# Designing a minibinder against the bacterial ATP synthase epsilon chain

How does a small protein grip a surface where greasy and charged groups sit side by side? This site on the bacterial ATP synthase epsilon chain offers a helical stretch whose phenylalanines, methionines and branched side chains are interspersed with glutamates and lysines. Beside it lie strands and loops of similarly mixed character. Covering nonpolar surface generally pays, but stripping water from a charge carries a cost, and every side chain has to fit the space available.

Target sequence: MNNASFPLNIVTPAKIVKKDITYIRVKDETGFFGILKGHANFLTVLAPSLVYYTDSSGKEIFLAIDEGLLSVREGTVTITSKEVFESDDAEKLAEIIDNTLAKRDKSEMAFREMFEGIERSFMEKTIKLVKGRA

Starting binder, 84 residues: MKFFDDLRKELLEKAEELAKNEERREQAKSLLSEFVDELEEQTIKSGLLSQNEDETLEIVEAFAIYMANKILGVIIEEEKKEAS

Computed backbone of the complex, before any changes:
């Protein structure tokens, strides 16, 4: 069987991880969906979830993704998130997620502080505008 | 920055596609444009671009899409209530 492979990049503030994969299943606002080689260019926001990809040997690797972006550009899939963790053991990955929240670096704290402030502000504005009849 | 100009265009196009009522569509576009302005200002002020521009912009783009979906979701839900 010939499973065509394509690049997956996982980008966080701390590092960039590059893999060759044959399939990845992710979750956005519409639910779970899969990506194979040759998928058209697109951009979507990933929901917090435990998802997976299949490497070139057929092995499933689990990913814990909090919130992030998935893009497909010229055949390359890129996942960008503040935190992404991988393991072949889903229970261990749950422990890693808990422990990683305790290990923050300065740039990640800066992103979180900025994003939390903006989110609070604009969700407040949106709700007031929609309900306030201003 | 061109990155934020392109981002604004993409988000406004999404609002144009998803909001059916003209008044609600303009509310969404106004909110999204203001959001992109604030995101750009805060991203530049943070100093994160000078550390690693490509990684920073990818993370900022992810947050922007996340926020756009939340903002549009609220407006479209209210639009549906008004239609029924």
């Amino acid at each position: 069987m010939n499973n065509a492979s394509f690049p997956l990049n996982i980008v966080t503030p701390a590092k960039i991880v590059k893999k060759d994969i044959t399939y990845i299943r992710v979750k956005d606002e519409t639910g779970f969906f899969g990506i194979l080689k040759g998928h058209a260019n697109f951009l979507t926001v990933l929901a917090p979830s435990l998802v997976y990809y299949t490497d070139s040997s057929g092995k499933e690797i689990f990913l814990a993704i909090d919130e992030g972006l998935l893009s497909v550009r010229e055949g390359t899939v890129t996942i960008t998130s503040k935190e992404v963790f991988e393991s072949d053991d889903a229970e261990k990955l749950a422990e890693i997620i808990d422990n990683t929240l305790a290990k923050r670096d300065k740039s990640e704290m800066a992103f979180r502080e900025m994003f939390e402030g903006i989110e609070r502000s604009f969700m407040e504005k949106t709700i007031k505008l929609v309900k306030g009849r201003a | 920055m061109k990155f934020f100009d392109d981002l604004r265009k993409e988000l406004l196009e999404k609002a144009e596609e998803l909001a059916k009522n003209e008044e609600r569509r303009e509310q969404a576009k106004s909110l999204l444009s203001e959001f992109v302005d604030e995101l750009e200002e805060q991203t530049i002020k943070s100093g994160l671009l000078s550390q690693n521009e490509d990684e920073t912009l990818e993370i900022v783009e992810a947050f922007a899409i996340y926020m756009a979906n939340k903002i549009l979701g609220v407006i479209i839900e209210e639009e549906k209530k008004e239609a029924s």

The starting binder meets the target through its helices 2 and 3 and the loop between them. All structures and binding effects here are computed, not measured. Each trial makes one mutation in the template, meaning the best binder so far.

## The target's helical face and neighbouring strands

Trial 1. What is the expected affinity change for the Lys70→Leu variant?

Prediction: A large increase. On binder helix 3, Lys70 forms a salt bridge with target Glu119 and rests against target Met123. Leucine gives up the salt bridge, keeps the methionine contact and also touches Thr80 on a target strand. This spot between helix and strand probably suits a nonpolar side chain better than a charge that must shed water. Leu70 enters the template.

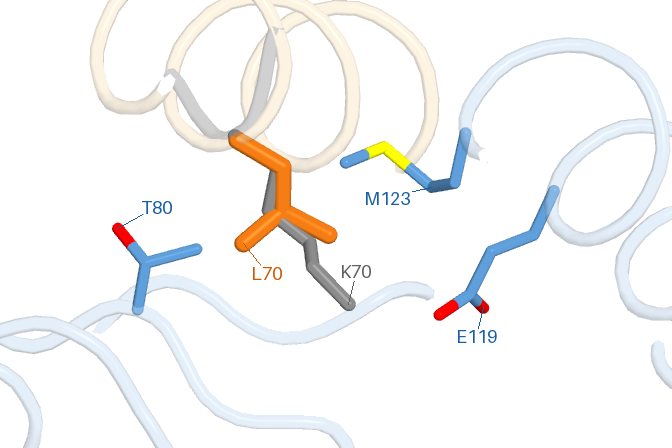
Lys70→Leu beside target Thr80, Glu119 and Met123, with the old binder laid onto the new pose; the old side chain is gray, the new one orange and target residues blue. Here and below, any dashes link polar atoms that lie close in one sampled model; the text counts only contacts that most of the models share.

Trial 2. What is the consequence of Val60→Ile for binding to the target?

Prediction: Greatly reduced binding. Val60, on binder helix 3, only grazes target Phe111 and Phe115. Isoleucine presses against Phe115, while binder Tyr66 loses its contact with target Ser81. Even one added carbon may crowd this spot enough to disturb packing farther along the helix. The template keeps valine.

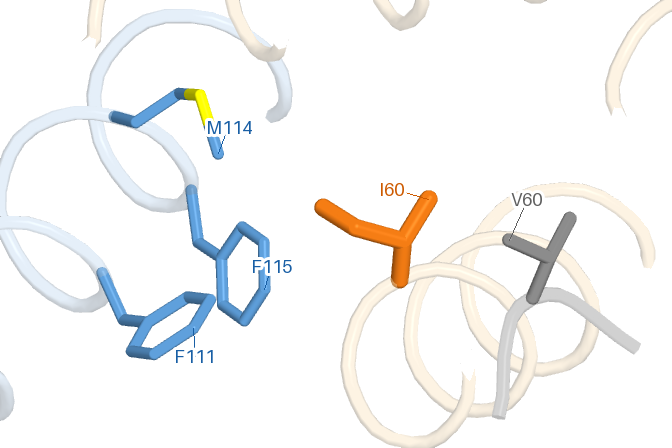
Val60→Ile with target Phe111, Met114 and Phe115.

Trial 3. Is this binder improved by Leu18→Glu?

Prediction: It appears so. At this position on binder helix 1, both side chains lie against target Arg73. After the mutation, binder Glu17 gains a backbone hydrogen bond to that arginine and no longer sits close to the like-charged target Glu74. An acidic residue plausibly suits the arginine's surroundings, although no salt bridge appears. Glu18 is carried forward alongside Leu70.

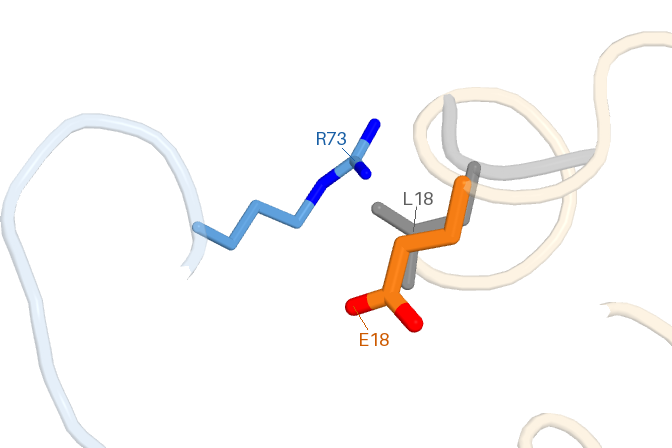
Leu18→Glu next to target Arg73.

Trial 4. Is complex formation favoured or disfavoured by Met67→Tyr?

Prediction: Disfavoured. Met67, on binder helix 3, touches target Glu119 and Met123. Tyrosine exchanges the Met123 contact for one with target Phe115, and the binder shifts. New contacts form, including a salt bridge from binder Glu10 to target Arg73, but binder Glu17 and Glu18 let go of that arginine. The rigid ring may not fit where flexible methionine does. Methionine stays.

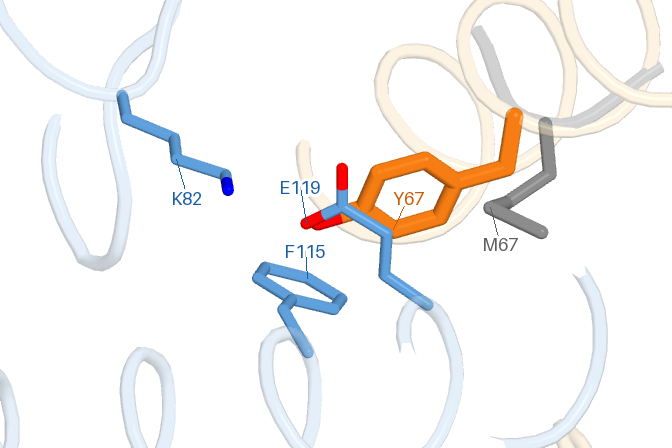
Met67→Tyr with target Lys82, Phe115 and Glu119, the old binder superimposed on the new pose.

## Binder helix 2 and the rim of the site

Trial 5. What affinity change is expected from Phe35→Ala?

Prediction: None to speak of. Phe35, on binder helix 2, contacts target Ile118 and Phe122, whereas alanine reaches only Phe122. Nearby, binder Leu39 now settles against target Phe115, so neighbours may compensate for the missing ring. A large interface residue is not necessarily an essential one. The template retains Phe35.

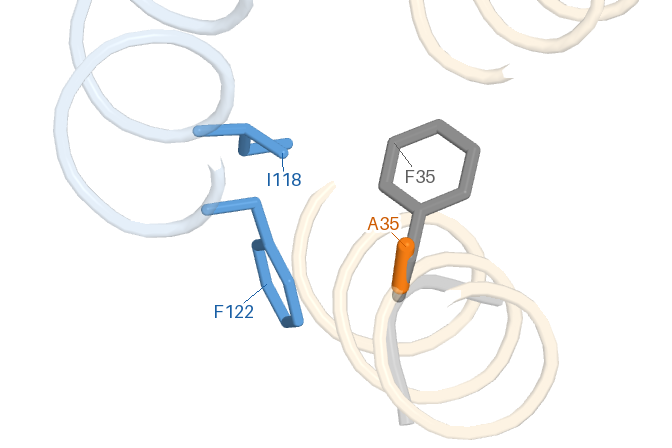
Phe35→Ala facing target Ile118 and Phe122.

Trial 6. What does Leu39→Tyr mean for binding?

Prediction: Sharply reduced binding. Leu39, on binder helix 2, sits just within reach of target Phe115 and Ile118, and tyrosine contacts both fully. However, binder Met67 parts from target Met123, and binder Glu17 loses its hydrogen bond to target Arg73. As at binder position 60, extra bulk near Phe115 seems to compromise the fit elsewhere. Leucine remains.

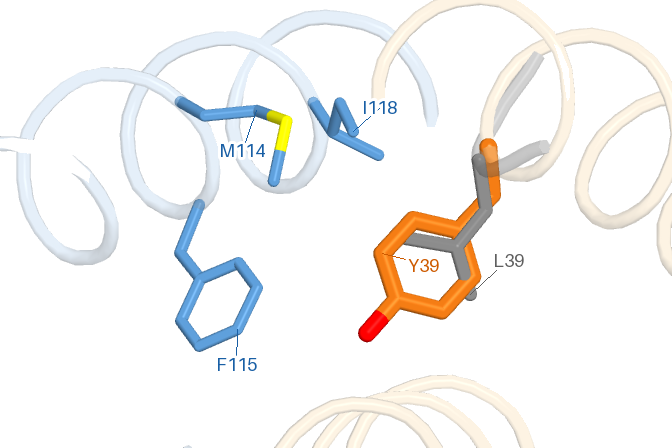
Leu39→Tyr with target Met114, Phe115 and Ile118.

Trial 7. Does Lys80→Arg improve this binder?

Prediction: It appears not; binding is essentially unchanged. Near the end of binder helix 3, either side chain merely brushes target Leu43. Exchanging one positive residue for another at so marginal a contact probably offers the target little that is new. The template keeps lysine.

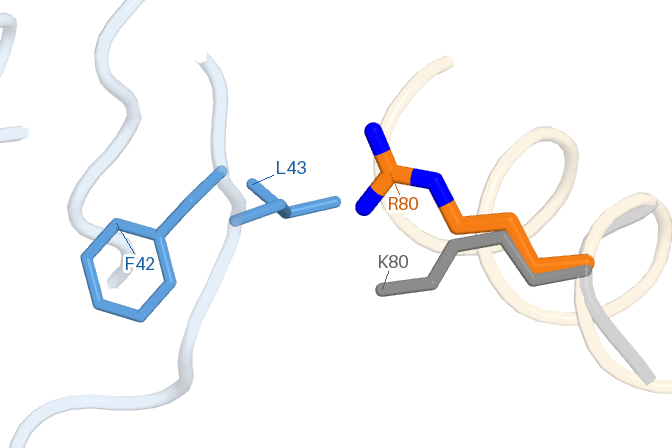
Lys80→Arg near target Phe42 and Leu43.

Trial 8. Does Gln42→Asn favour or disfavour the complex?

Prediction: Neither; formation is unaffected. Gln42, on binder helix 2, lies against target Met114 and Ile118. Asparagine has the same amide on a shorter stem and preserves both contacts, suggesting some freedom in side-chain length here. The mutation is not adopted.

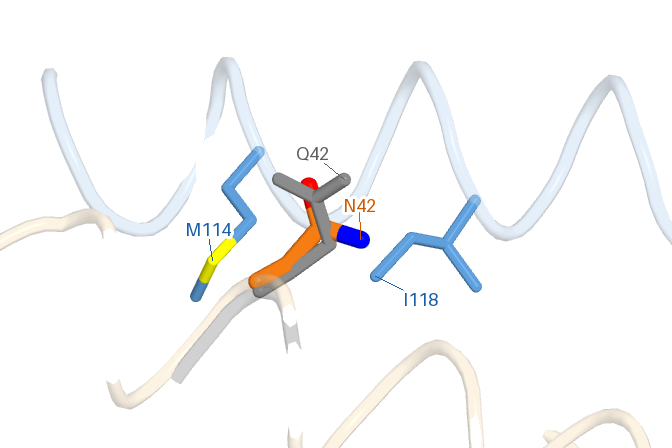
Gln42→Asn beside target Met114 and Ile118.

Trial 9. What is the expected affinity change for Arg24→Gln?

Prediction: A decrease. Arg24, on binder helix 2, leans on target Val130 and hydrogen bonds to its backbone. Glutamine loses both interactions and only skims target Arg133. It too can donate hydrogen bonds, so the difficulty may be its shorter reach. Arginine stays in the template.

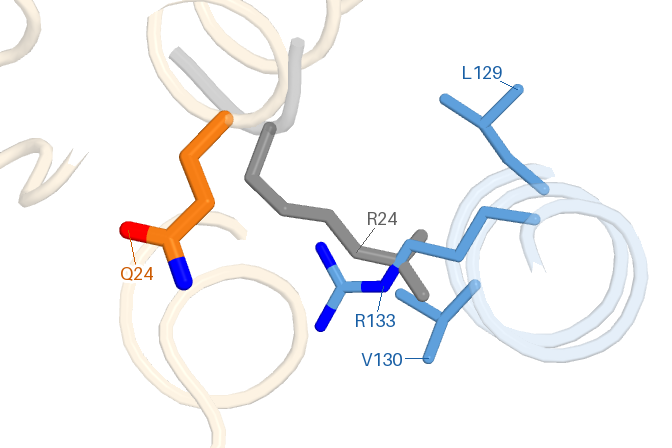
Arg24→Gln with target Leu129, Val130 and Arg133.

Trial 10. What is the binding consequence of Glu38→Tyr?

Prediction: Essentially unaltered binding. Glu38, on binder helix 2, touches target Phe122. Tyrosine keeps that contact and adds target Ile118, while binder Leu31 slips off target Lys125. The gain and loss may cancel, or both may matter little. Glutamate is retained.

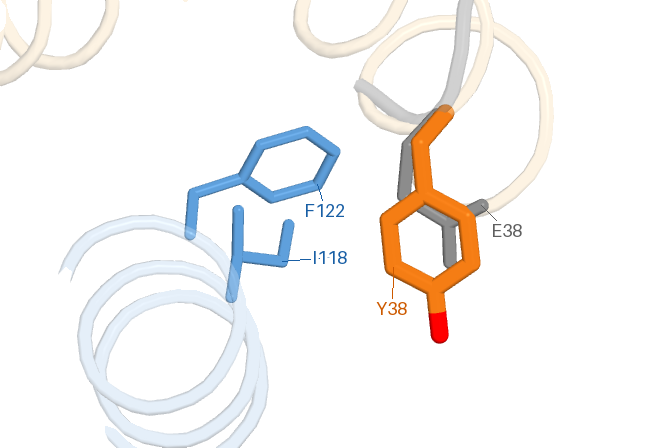
Glu38→Tyr opposite target Ile118 and Phe122.

## Binder helix 3 and the loop before it

Trial 11. Is the binder improved by Asn69→Lys?

Prediction: It appears not; binding worsens greatly. Asn69, on binder helix 3, sits against target Thr80 and hydrogen bonds to it. Lysine finds no stable partner. The binder also shifts, separating its Glu17 and Glu18 from target Arg73 and its Arg24 from target Val130. The short amide probably helps fix the binder's position on the strand in a way a long, charged chain cannot. Asparagine stays.

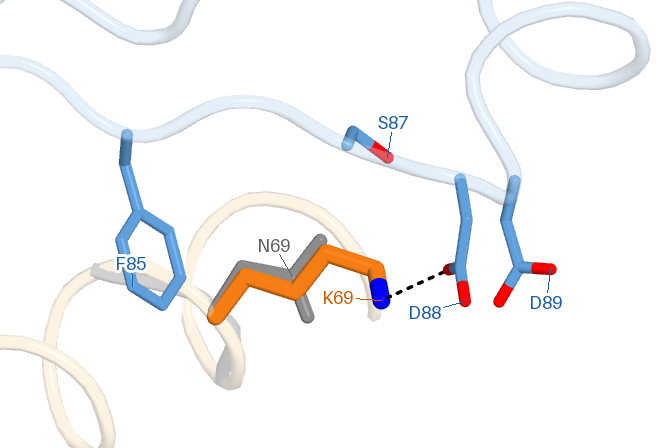
Asn69→Lys with target Phe85, Ser87, Asp88 and Asp89, the old binder overlaid on the new pose.

Trial 12. Is complex formation favoured or disfavoured by Leu48→Val?

Prediction: Neither; it is about the same. Leu48, in the loop between binder helices 2 and 3, touches target Phe111, and valine does likewise. The smaller hydrophobic group seems sufficient for this contact. The template keeps leucine.

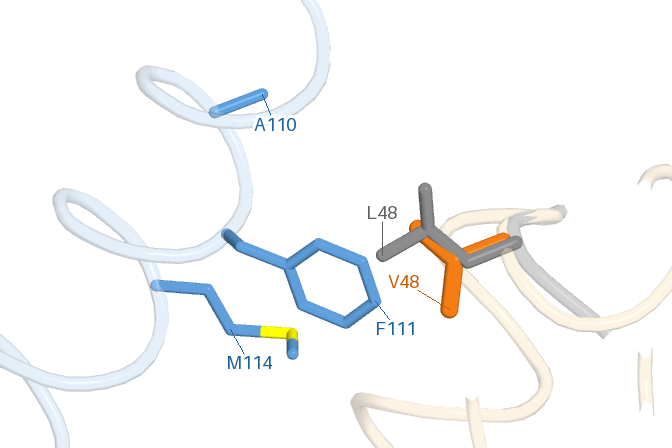
Leu48→Val near target Ala110, Phe111 and Met114.

Trial 13. How is affinity expected to change with Tyr66→Pro?

Prediction: A large decrease. Tyr66, on binder helix 3, nestles among target Thr12, Pro13, Thr80, Ser81, Lys82 and Glu119, and hydrogen bonds to the last. Proline holds none of these, and distant contacts with target Arg73 and Val130 are lost too. Proline also lacks the backbone NH that a helix uses, so both the missing ring and a distorted helix could contribute. Tyrosine remains.

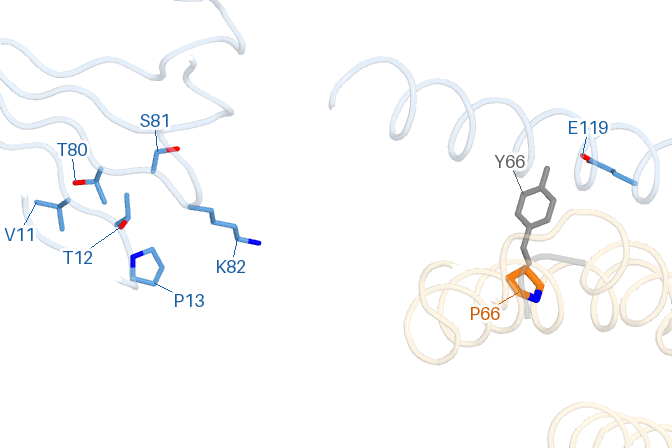
Tyr66→Pro among target Val11, Thr12, Pro13, Thr80, Ser81, Lys82 and Glu119.

## Target Arg73 and the ends of the helical face

Trial 14. What consequence does Glu18→Trp have for binding?

Prediction: Reduced binding. On binder helix 1, tryptophan lies against target Arg73 as glutamate does, but binder Arg24 and Leu31 lose contact with target Val130 and Leu129, respectively. Leucine, glutamate and tryptophan all reach the arginine and glutamate fares best, suggesting that complementary charge matters more here than nonpolar area. Glu18 stays.

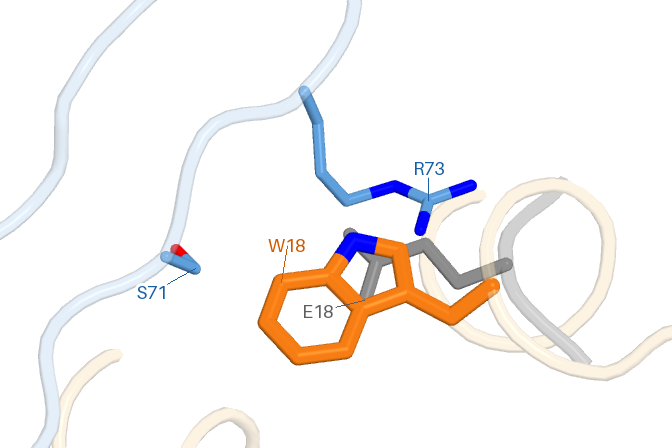
Glu18→Trp beside target Ser71 and Arg73.

Trial 15. Does Leu48→Lys make a better binder?

Prediction: It appears not; binding hardly changes. Like leucine, lysine reaches target Phe111 from the binder loop. It also touches target Ala110 and hydrogen bonds to the backbone and side chain of target Ser107. Those bonds may simply replace bonds to water, while the Phe111 contact persists with leucine, valine or lysine. The template is unchanged.

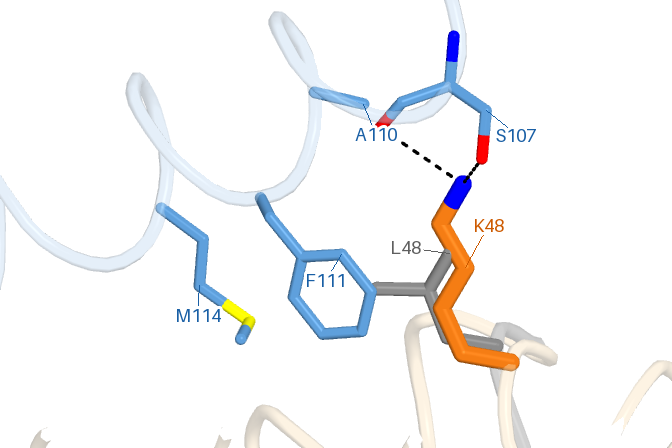
Leu48→Lys with target Ser107, Ala110, Phe111 and Met114.

Trial 16. Does Leu31→Thr favour or disfavour complex formation?

Prediction: Neither, to any appreciable degree. Leu31, on binder helix 2, rests on target Lys125, Thr126 and Leu129. Threonine makes only glancing contact with target Phe122, Thr126 and Leu129. Binder Ile75 meanwhile picks up target Thr126 and Val130, which may offset the loss. Leucine is kept.

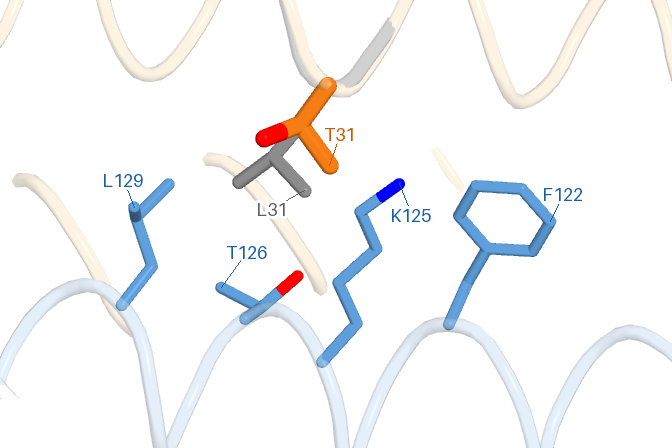
Leu31→Thr facing target Phe122, Lys125, Thr126 and Leu129.

Trial 17. What is the expected affinity change for the Ile59→Arg variant?

Prediction: An increase. Ile59, on binder helix 3, contacts target Phe111 and Phe115. Arginine keeps both, reaches target Ala14 and forms a salt bridge with target Glu108, although binder Phe63 loses a backbone hydrogen bond with target Pro13. Arginine's long stem probably substitutes for isoleucine against the rings while its tip pairs with the acid. Arg59 joins the template.

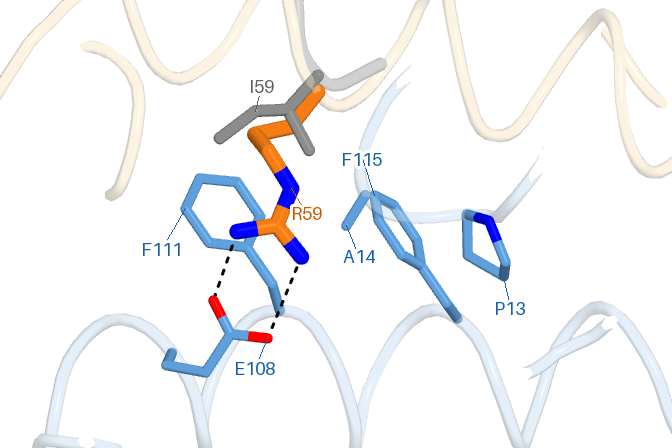
Ile59→Arg with target Pro13, Ala14, Glu108, Phe111 and Phe115.

Trial 18. What is the binding consequence of Lys20→Glu?

Prediction: Binding is much the same. Lys20, in the loop after binder helix 1, lies near the like-charged target Arg73. Glutamate removes that pairing but makes no lasting contact with the target. The repulsion may be weak to begin with, perhaps because the lysine can move away. The template keeps Lys20.

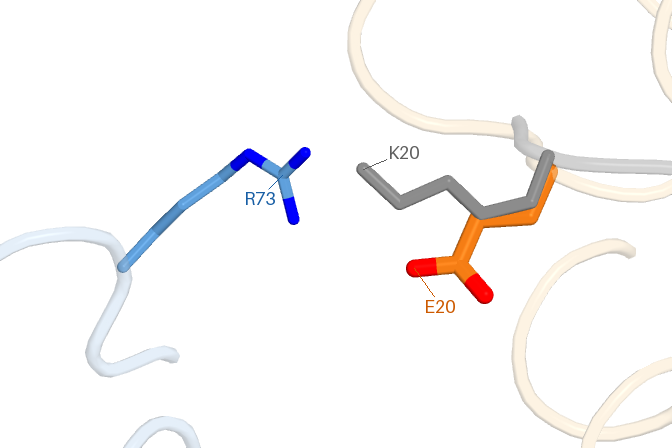
Lys20→Glu with target Arg73.

## The interface as a whole

The best design carries Leu18→Glu, Ile59→Arg and Lys70→Leu. It is predicted to bind far better than the starting binder, and its interface is modelled with confidence.

Final sequence: MKFFDDLRKELLEKAEEEAKNEERREQAKSLLSEFVDELEEQTIKSGLLSQNEDETLERVEAFAIYMANLILGVIIEEEKKEAS

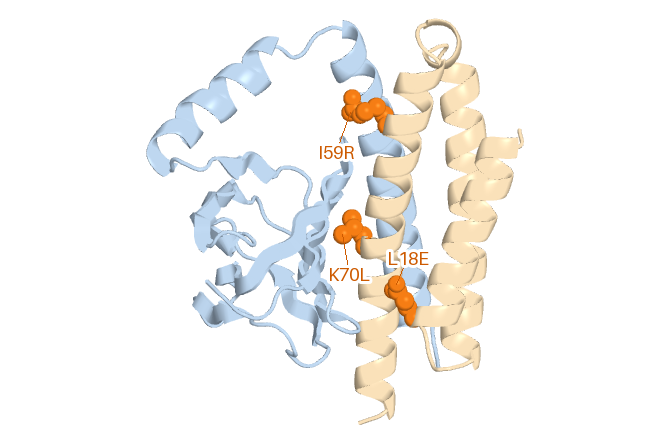
The whole final complex, with the target pale blue, the binder pale orange and the side chains that differ from the start as orange spheres.

What does this target want from a binder? The predictions favour a helix 3 that spans the target's helical face and its strands. Binder Tyr66 links the two with a ring and a hydrogen bond to target Glu119. Binder Asn69 offers a short amide to target Thr80, while flexible Met67 and nonpolar Leu70 cover target Met123.

Around that centre, the predictions favour well-placed charges: binder Arg59 reaching past the phenylalanines to target Glu108, binder Glu18 beside target Arg73, and binder Arg24 at the backbone of target Val130. Binder positions 20, 31, 35, 38, 42, 48 and 80 tolerate the single mutations tried, without clear gain.

The changes to avoid, by the same predictions, are extra bulk at binder positions 39, 60 and 67 near target Phe115, proline at 66, lysine at 69 or 70, glutamine at 24 and a large nonpolar residue at 18. An added contact seems worthwhile only when the rest of the interface can stay seated.